Ranking minibinder mutants against a Streptomyces discoidin domain-containing protein

The target is a discoidin domain-containing protein from Streptomyces, possibly a single domain of it.

Target sequence: MLLHGGGRCCSHEDEKTRWLAGVDLGAARSVSRVVLRLPAGWGARTQTLSLQAGADGSTFTTVKAAAAYAFDPAADNTVTLTLPATVQRWFRLTVTANSGWPAGQLSEFEVRSS

Starting binder sequence: EFRAELRLEPRKNDKGKDVVHVRLEATFKSGRRAVVSFNAPYSVKEVEVEVGGVKATVPNEDLPRPNQ

In silico complex, binder last:
Amino acid sequence: MLLHGGGRCCSHEDEKTRWLAGVDLGAARSVSRVVLRLPAGWGARTQTLSLQAGADGSTFTTVKAAAAYAFDPAADNTVTLTLPATVQRWFRLTVTANSGWPAGQLSEFEVRSS
Amino acid sequence: EFRAELRLEPRKNDKGKDVVHVRLEATFKSGRRAVVSFNAPYSVKEVEVEVGGVKATVPNEDLPRPNQ
């Protein structure tokens, strides 16, 4: 059986804080690598992004500091974030700048224990 | 090893309308894999998808748009 999501209304009570994508891993799990991709064939762009992790879905700590990353089709539009093994249930990606679009962009968001 | 992957791809549905194809896959230490996929219209306020106890959420404004 497959589960799928429906739309949900989002209230932006803090318009200055914005995450692009979030994942609940269902349990605390060790994560040491995050792979981000944009579609093949999209032109190069730079996104400023950081990664947060938390135990309860509402309180987050930054585990990869904000930095600019080039999404370059010559490198398959792929960015890999390496971090010390982080045992948490919730991870989210925050994008604060994008040279190619006035919002964050993501096609693939993968978290891995190795 | 544990792995969870969310994939979002702009596509056209069978009626020629723009949709986002959503896929979530989780691979657990046991070797078990859980996968779900579906198309969502760009009119949703957010995409929320769950499989195998893993859930991903993406607000509408962060969904990849066609023509990029």

All structures and effects described here are computed, and none is measured by experiment.

Mutant 1. Is the binder edit Phe2→Leu a gain, a loss or neutral for predicted binding?

Result: A large loss against the parent, meaning the best design so far, which only an improved mutant replaces. Binder Phe2, in the opening loop, rests against target Leu25 and Arg29 and hydrogen-bonds through its backbone to Ser113. With leucine, the binder cannot be placed reliably, suggesting that the smaller side chain is a poor substitute for the ring.

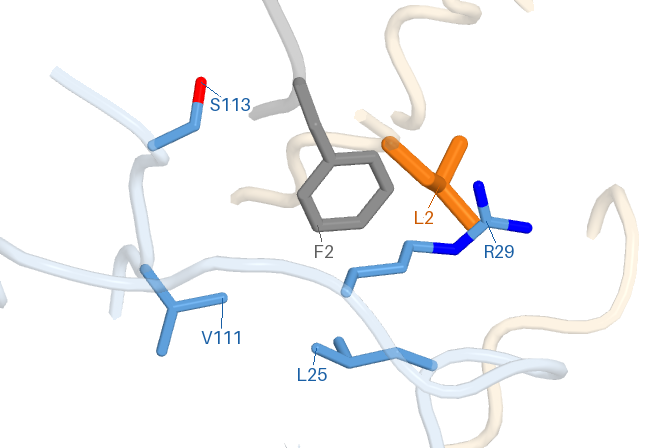
Phe2→Leu laid onto the parent's pose, with the old side chain gray, the new one orange and target Leu25, Arg29, Val111 and Ser113 blue. The close-ups each come from a single predicted structure, whose polar contacts are dashed; the description keeps to bonds found in a majority of the models.

Mutant 2. Could Ala56→His cost the binder some of its grip on the target?

Result: Yes, the predicted grip loosens greatly. Ala56, in the binder's fifth strand, only grazes target Gly22 and Val23, and histidine finds no lasting contact. The binder shifts, its Thr57 loses a backbone hydrogen bond to target Gly22, and its Pro59 and Asp62 leave target Trp19 and Leu20. There is probably too little room for the ring.

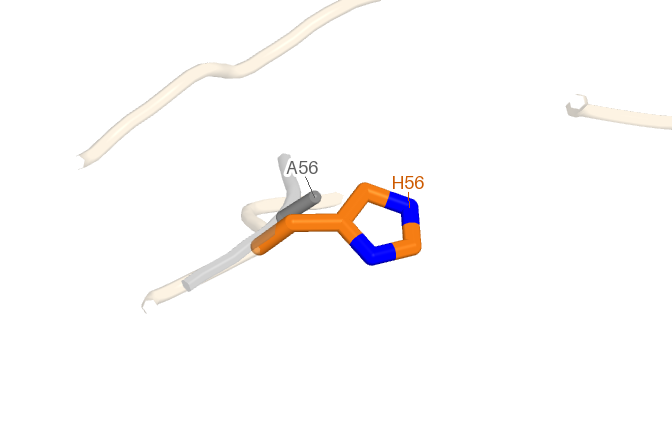
Ala56→His with the parent laid onto the new pose and no target residue near enough to draw.

Mutant 3. Is this binder predicted to be improved by Glu46→Arg?

Result: It appears not; computed binding worsens sharply. Glu46, in the binder's fourth strand, has no consistent contact with the target, yet the mutant yields no dependable binding pose. The contacts do not explain why this charge reversal matters.

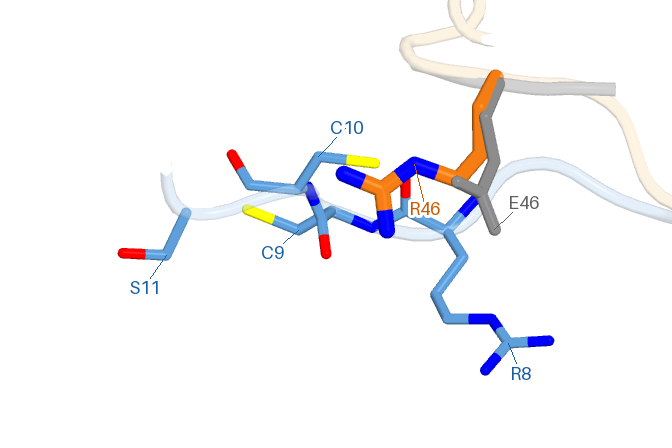
Glu46→Arg laid onto the parent's pose, with target Arg8, Cys9, Cys10 and Ser11.

Mutant 4. If Glu1→Ala went into the binder, would the modelled complex be more or less stable?

Result: Much less stable, by prediction. Binder Glu1 brushes target Ser113 and Ser114, while alanine holds on to neither. The pose changes and binder Pro59 comes away from target Trp19. So light an original contact hardly accounts for the size of the effect.

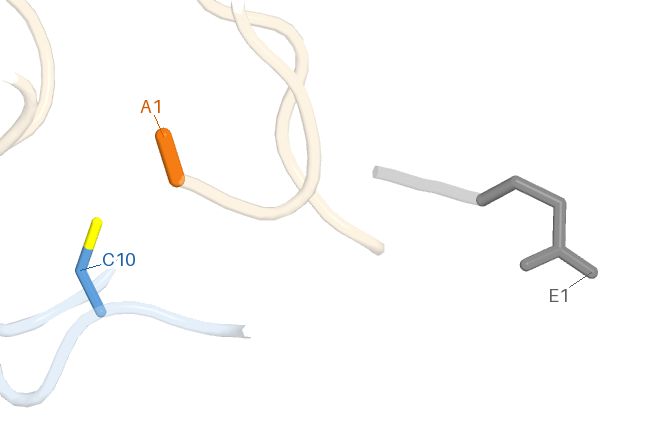
Glu1→Ala with the parent laid onto the new pose, showing target Cys10.

Mutant 5. How would you label Val54→Met for predicted binding: gain, loss or neutral?

Result: A large loss. Val54, in the binder's fifth strand, sits against target Leu25. Methionine reaches the same residue, but the binder moves. Both side chains are hydrophobic, so the likely difference is shape, with short, branched valine fitting better than a long, flexible chain.

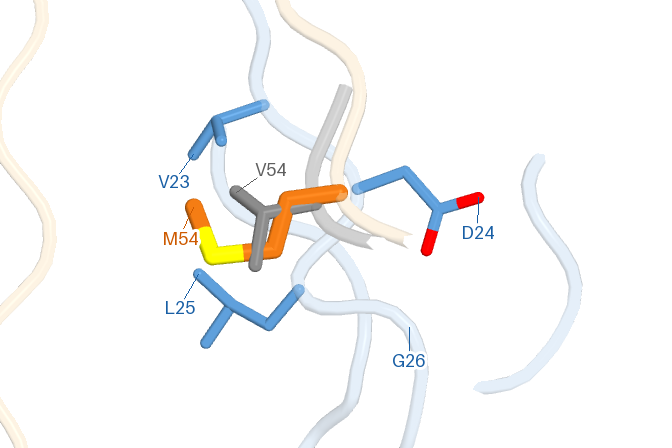
Val54→Met with target Val23, Asp24, Leu25 and Gly26.

Mutant 6. Could Glu50→Met weaken the binder's hold on the target?

Result: Yes, the computed hold is far weaker. Glu50, in the binder's fourth strand, has no regular partner on the target. Methionine gains packing and a backbone hydrogen bond with target Leu20, but in an altered pose. Binder Arg3 and Phe28 lose their packing against target Glu110 and Arg29, and binder Leu8 loses a hydrogen bond to target Ser107. The new contacts apparently cannot repay those losses.

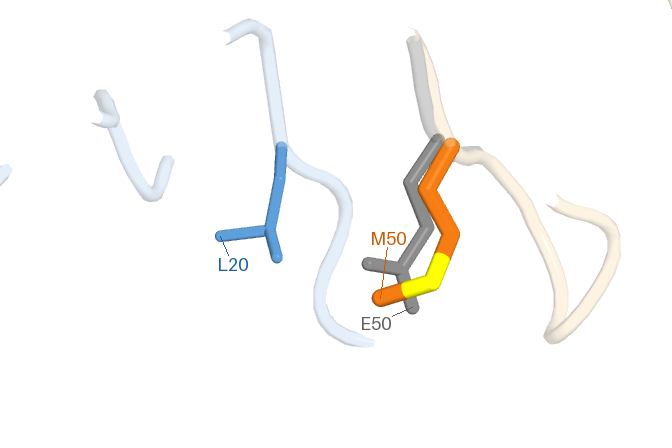
Glu50→Met with the parent laid onto the new pose, showing target Leu20.

Mutant 7. Is Ala56→Glu expected to improve this binder?

Result: It appears not; predicted binding is much worse. Where binder Ala56 lies lightly against target Gly22 and Val23, glutamate leaves the complex with no trustworthy arrangement. Burying a charge may contribute, but histidine also fares badly here, so bulk is the simpler inference.

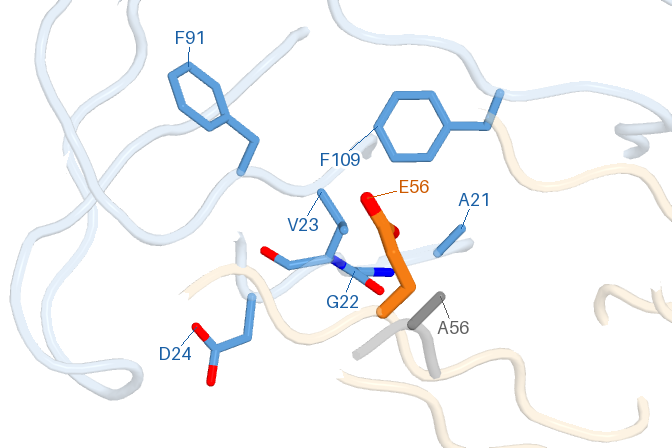
Ala56→Glu laid onto the parent's pose, with target Ala21 to Asp24, Phe91 and Phe109.

Mutant 8. With Leu6→Lys in the binder, would the complex be more or less stable?

Result: Far less stable in the model. Leu6, in the binder's first strand, pairs its backbone with target Phe109, and the lysine mutant cannot be positioned with confidence. Lysine offers the same backbone groups, so the trouble presumably comes from putting a charge where a hydrophobic side chain sits.

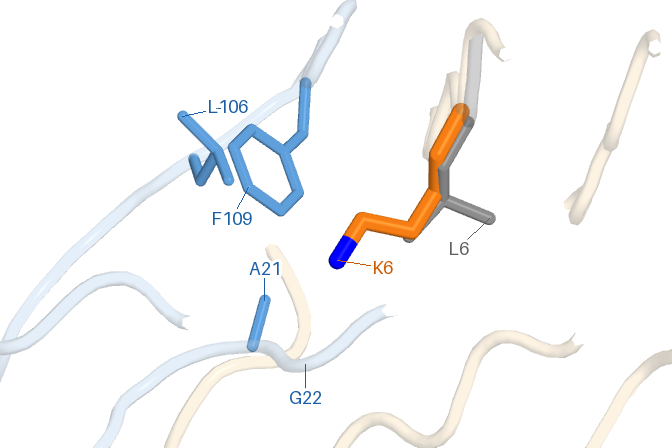
Leu6→Lys laid onto the parent's pose, with target Ala21, Gly22, Leu106 and Phe109.

Mutant 9. Does Phe38→Thr count as a gain, a loss or neutral for predicted binding?

Result: A gain, and this mutant becomes the parent. Neither residue at this position in the binder's third strand keeps contact with the target, and binder Pro59 even loses its packing against target Trp19. Threonine generally suits strands and might help the binder's own fold, but the contacts leave the gain unexplained.

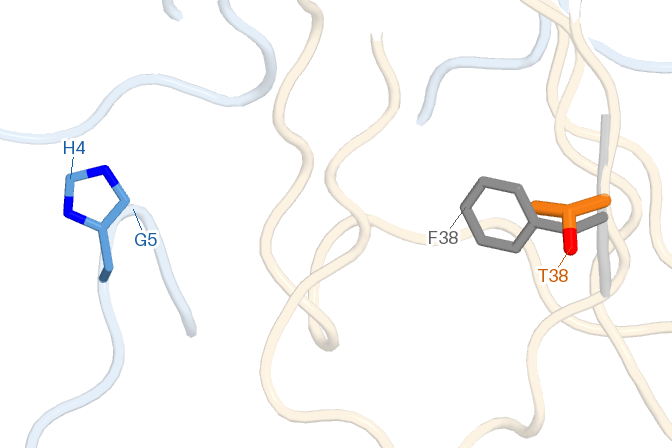
Phe38→Thr with target His4 and Gly5.

Mutant 10. Could Leu8→Gly cost the binder some of its grip?

Result: Yes, the modelled grip loosens. In the parent, first-strand Leu8 both hydrogen-bonds to target Ser107 and packs against it. Glycine keeps the backbone bonding but loses the packing, while binder Glu61 gains a salt bridge to target Arg18. The missing side chain and a more flexible strand are plausible causes.

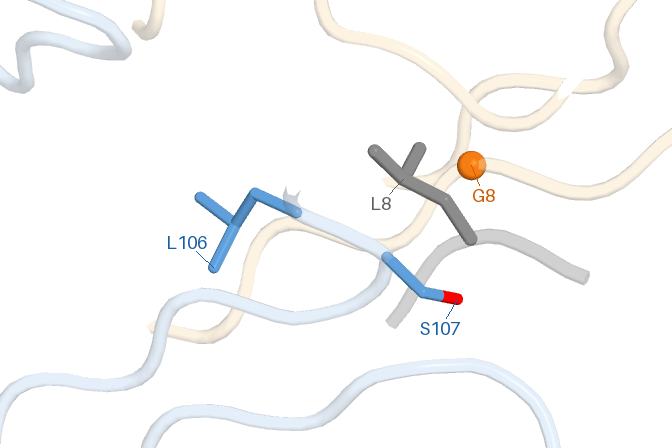
Leu8→Gly with target Leu106 and Ser107.

Mutant 11. Is the binder improved, in the model, by Glu61→Gln?

Result: It appears not; predicted binding hardly changes. The binder's loop residue Glu61 has no persistent target contact in this parent. Glutamine skims target Arg18, Ala103 and Gly104, and binder Val58 settles against target Ala21. The negative charge seems dispensable, and the parent stays.

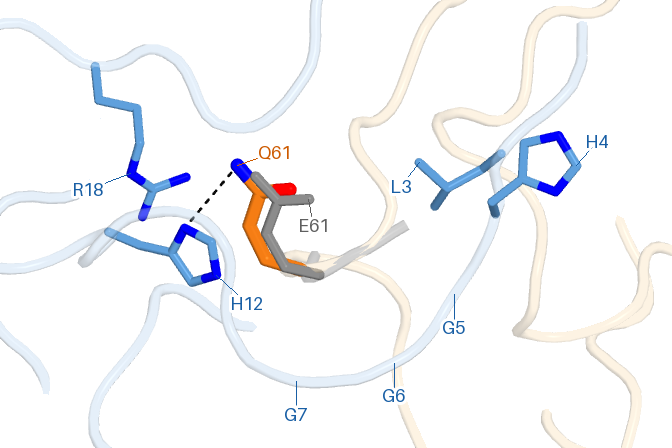
Glu61→Gln with target Leu3 to Gly7, His12 and Arg18.

Mutant 12. If the binder carried Arg3→Glu, would the complex be more or less stable?

Result: Less stable, as computed. Arg3, in the binder's first strand, lies against target Glu110 and Arg112, forming a salt bridge with the former despite the like charge of the latter. Glutamate reverses this, bridging to Arg112 while sitting near negative Glu110. Binder Pro59 and Glu61 gain contacts with target Trp19 and Arg18, yet getting along with Glu110 seems to matter more.

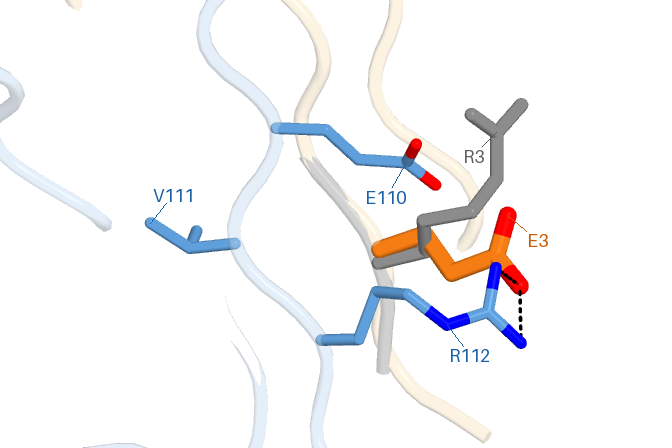
Arg3→Glu with target Glu110, Val111 and Arg112.

Mutant 13. For predicted binding, is Glu5→Arg a gain, a loss or neutral?

Result: A gain, and the edit joins Phe38→Thr in the parent. Glu5, in the binder's first strand, puts a negative charge beside target Glu108 and Glu110. Arginine packs against both, and binder Val58 picks up target Ala21. No salt bridge appears for the new arginine, so relief of repulsion and added packing are the likely benefits.

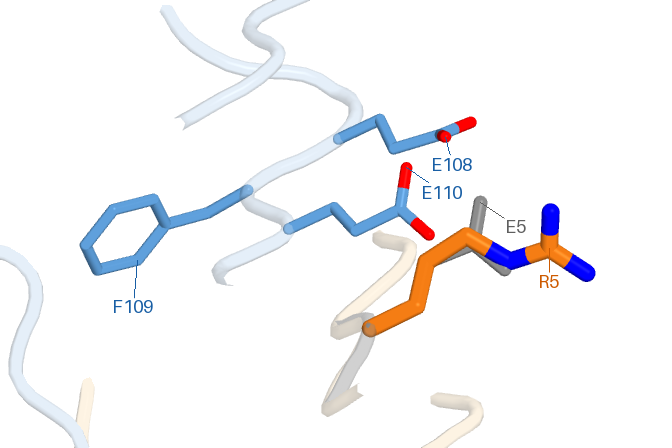
Glu5→Arg with target Glu108, Phe109 and Glu110.

Mutant 14. Could Ala4→Val loosen the binder's grip on the target?

Result: No, the predicted grip stays about as before. Both residues, in the binder's first strand, pair backbones with target Val111. Valine adds packing against target Leu25, and binder Arg5 forms a salt bridge with target Glu108. The extra bulk seems to fit without a clear benefit, and the parent keeps alanine.

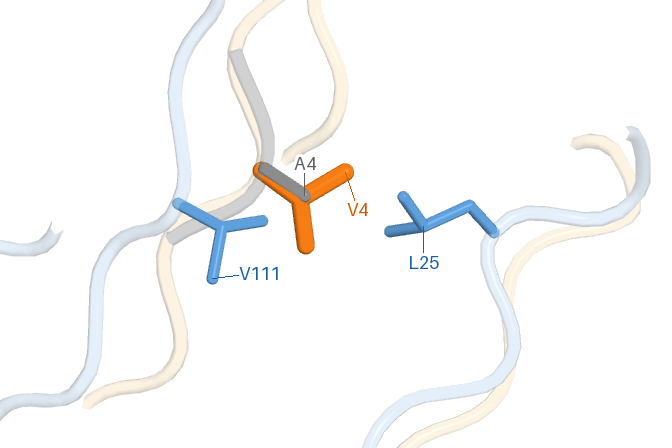
Ala4→Val with target Leu25 and Val111.

Mutant 15. Is this binder predicted to benefit from Ala56→Gln?

Result: It appears not; modelled binding worsens greatly. The faint contact of binder Ala56 with target Gly22 and Val23 gives way to a complex with no reliable pose. Glutamine is uncharged, so its poor showing alongside histidine and glutamate strengthens the inference that size is the problem.

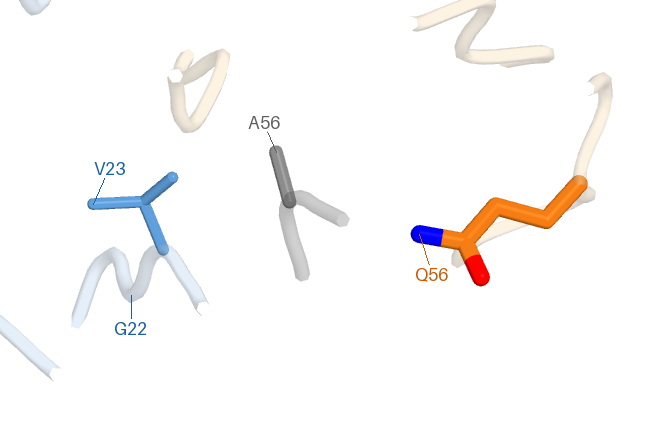
Ala56→Gln laid onto the parent's pose, with target Gly22 and Val23.

Mutant 16. If Glu61→Tyr went into the binder, would the complex be more or less stable?

Result: About equally stable, by prediction. Binder Glu61 now just reaches target Ala103. Tyrosine lies against target Ser11, Arg18 and Ala103 and hydrogen-bonds to the backbone of Pro102. The added contacts bring no evident advantage, which, together with glutamine, suggests a tolerant loop position. The edit is not carried forward.

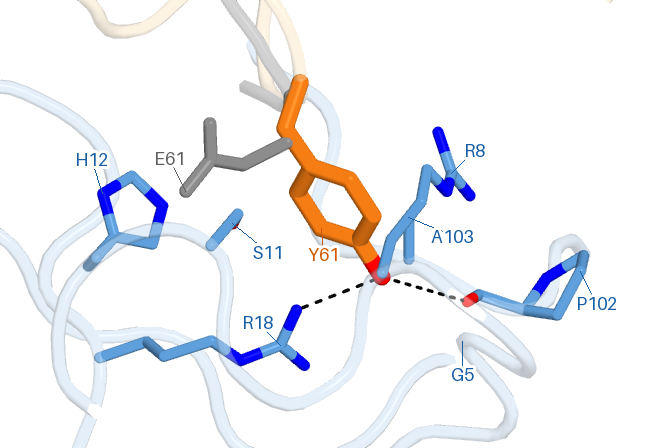
Glu61→Tyr with target residues including Ser11, Arg18, Pro102 and Ala103.

Mutant 17. Which label fits Phe28→Tyr for predicted binding: gain, loss or neutral?

Result: Neutral, so the parent stays. Phe28, in the binder's second strand, leans on target Arg29, and tyrosine does the same. Aromatic rings pack well against arginine, and the added hydroxyl apparently makes little difference.

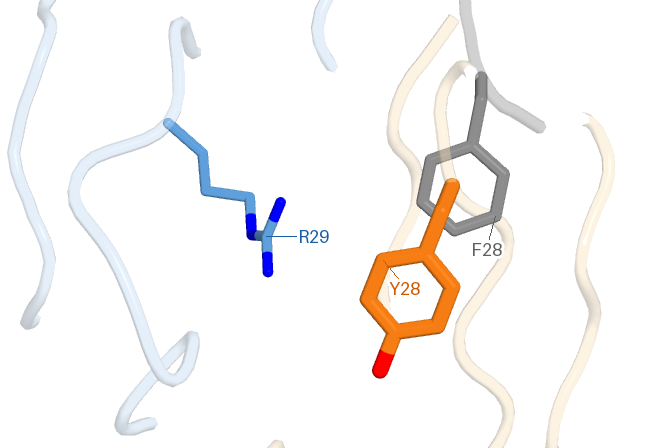
Phe28→Tyr with target Arg29.

Mutant 18. Could Arg3→Asn cost the binder some of its hold?

Result: No, the computed hold is much the same, and the parent keeps arginine. Binder Asn3 gives up the salt bridge to target Glu110 but hydrogen-bonds to it and keeps the packing there. It also removes the like charge near target Arg112, while binder Arg5 gains a salt bridge to target Glu108. Given the glutamate result, this position seems to need a compatible partner for Glu110, charged or not.

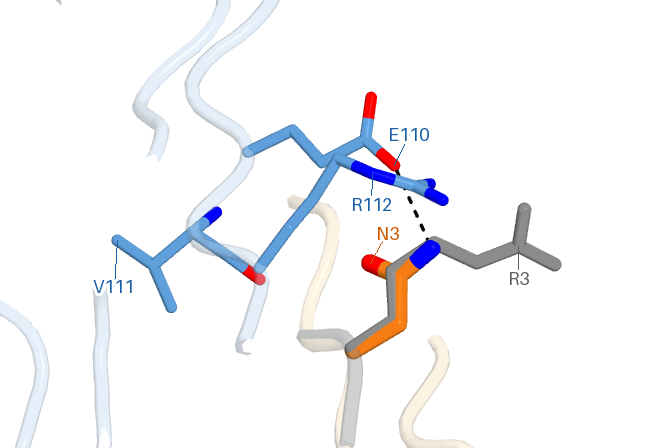
Arg3→Asn with target Glu110, Val111 and Arg112.

Mutant 19. Is Asp62→Met expected to improve this binder?

Result: It appears so; predicted binding improves and this mutant becomes the parent. The binder's loop residue Asp62 packs only against target Leu20. Methionine reaches target Trp19, Leu20, Ala21, Gly104 and Leu106, and forms a backbone hydrogen bond with Leu106. Binder Glu61 gains a salt bridge to target Lys16 and binder Pro64 meets target Pro39, though binder Val58 leaves target Ala21. This largely nonpolar patch probably suits a flexible hydrophobic chain better than a short, charged one.

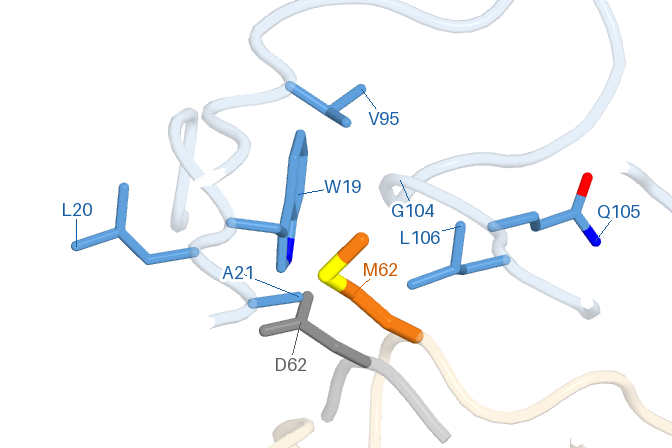
Asp62→Met with target Trp19, Leu20, Ala21, Val95 and Gly104 to Leu106.

The best design overall is Glu5→Arg/Phe38→Thr/Asp62→Met, which ranks far above the start and has a confidently predicted interface.

Its sequence: EFRARLRLEPRKNDKGKDVVHVRLEATFKSGRRAVVSTNAPYSVKEVEVEVGGVKATVPNEMLPRPNQ

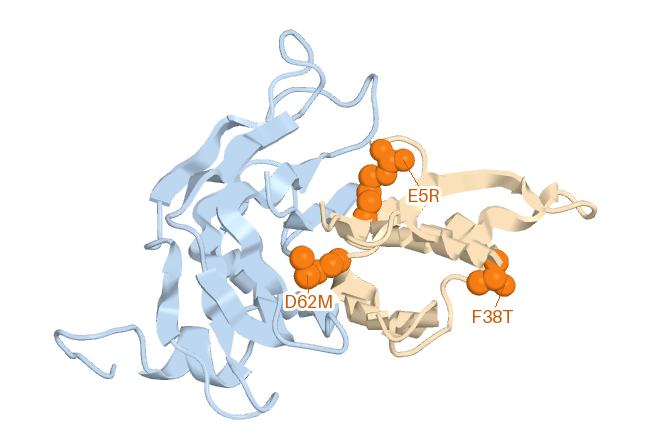
The whole final complex, with the target pale blue, the binder pale orange and the side chains that differ from the start as orange spheres.

The predictions favor a binder that pairs its backbone with two stretches of this target. Binder positions 2, 4, 6 and 8 bond to target Ser113, Val111, Phe109 and Ser107, while binder positions 55 and 57 bond to target Asp24 and Gly22. Along the binder's first stretch, they favor phenylalanine at 2, leucine at 6 and 8, and alanine or valine at 4. Facing target Glu108 and Glu110, they favor arginine at binder position 5 and arginine or asparagine at 3.

Elsewhere in the binder, they favor compact valine at 54, small alanine at 56 and hydrophobic methionine at 62, against the patch around target Leu20 and Leu106. Phenylalanine or tyrosine serves at binder position 28, and 61 accepts glutamate, glutamine or tyrosine. Threonine at 38 and glutamate at 1, 46 and 50 are preferred to the alternatives tried, though they have little direct contact with the target to show why. The predictions argue against acidic residues at binder positions 3 and 5, lysine at 6, glycine at 8, and longer side chains at 54 or 56.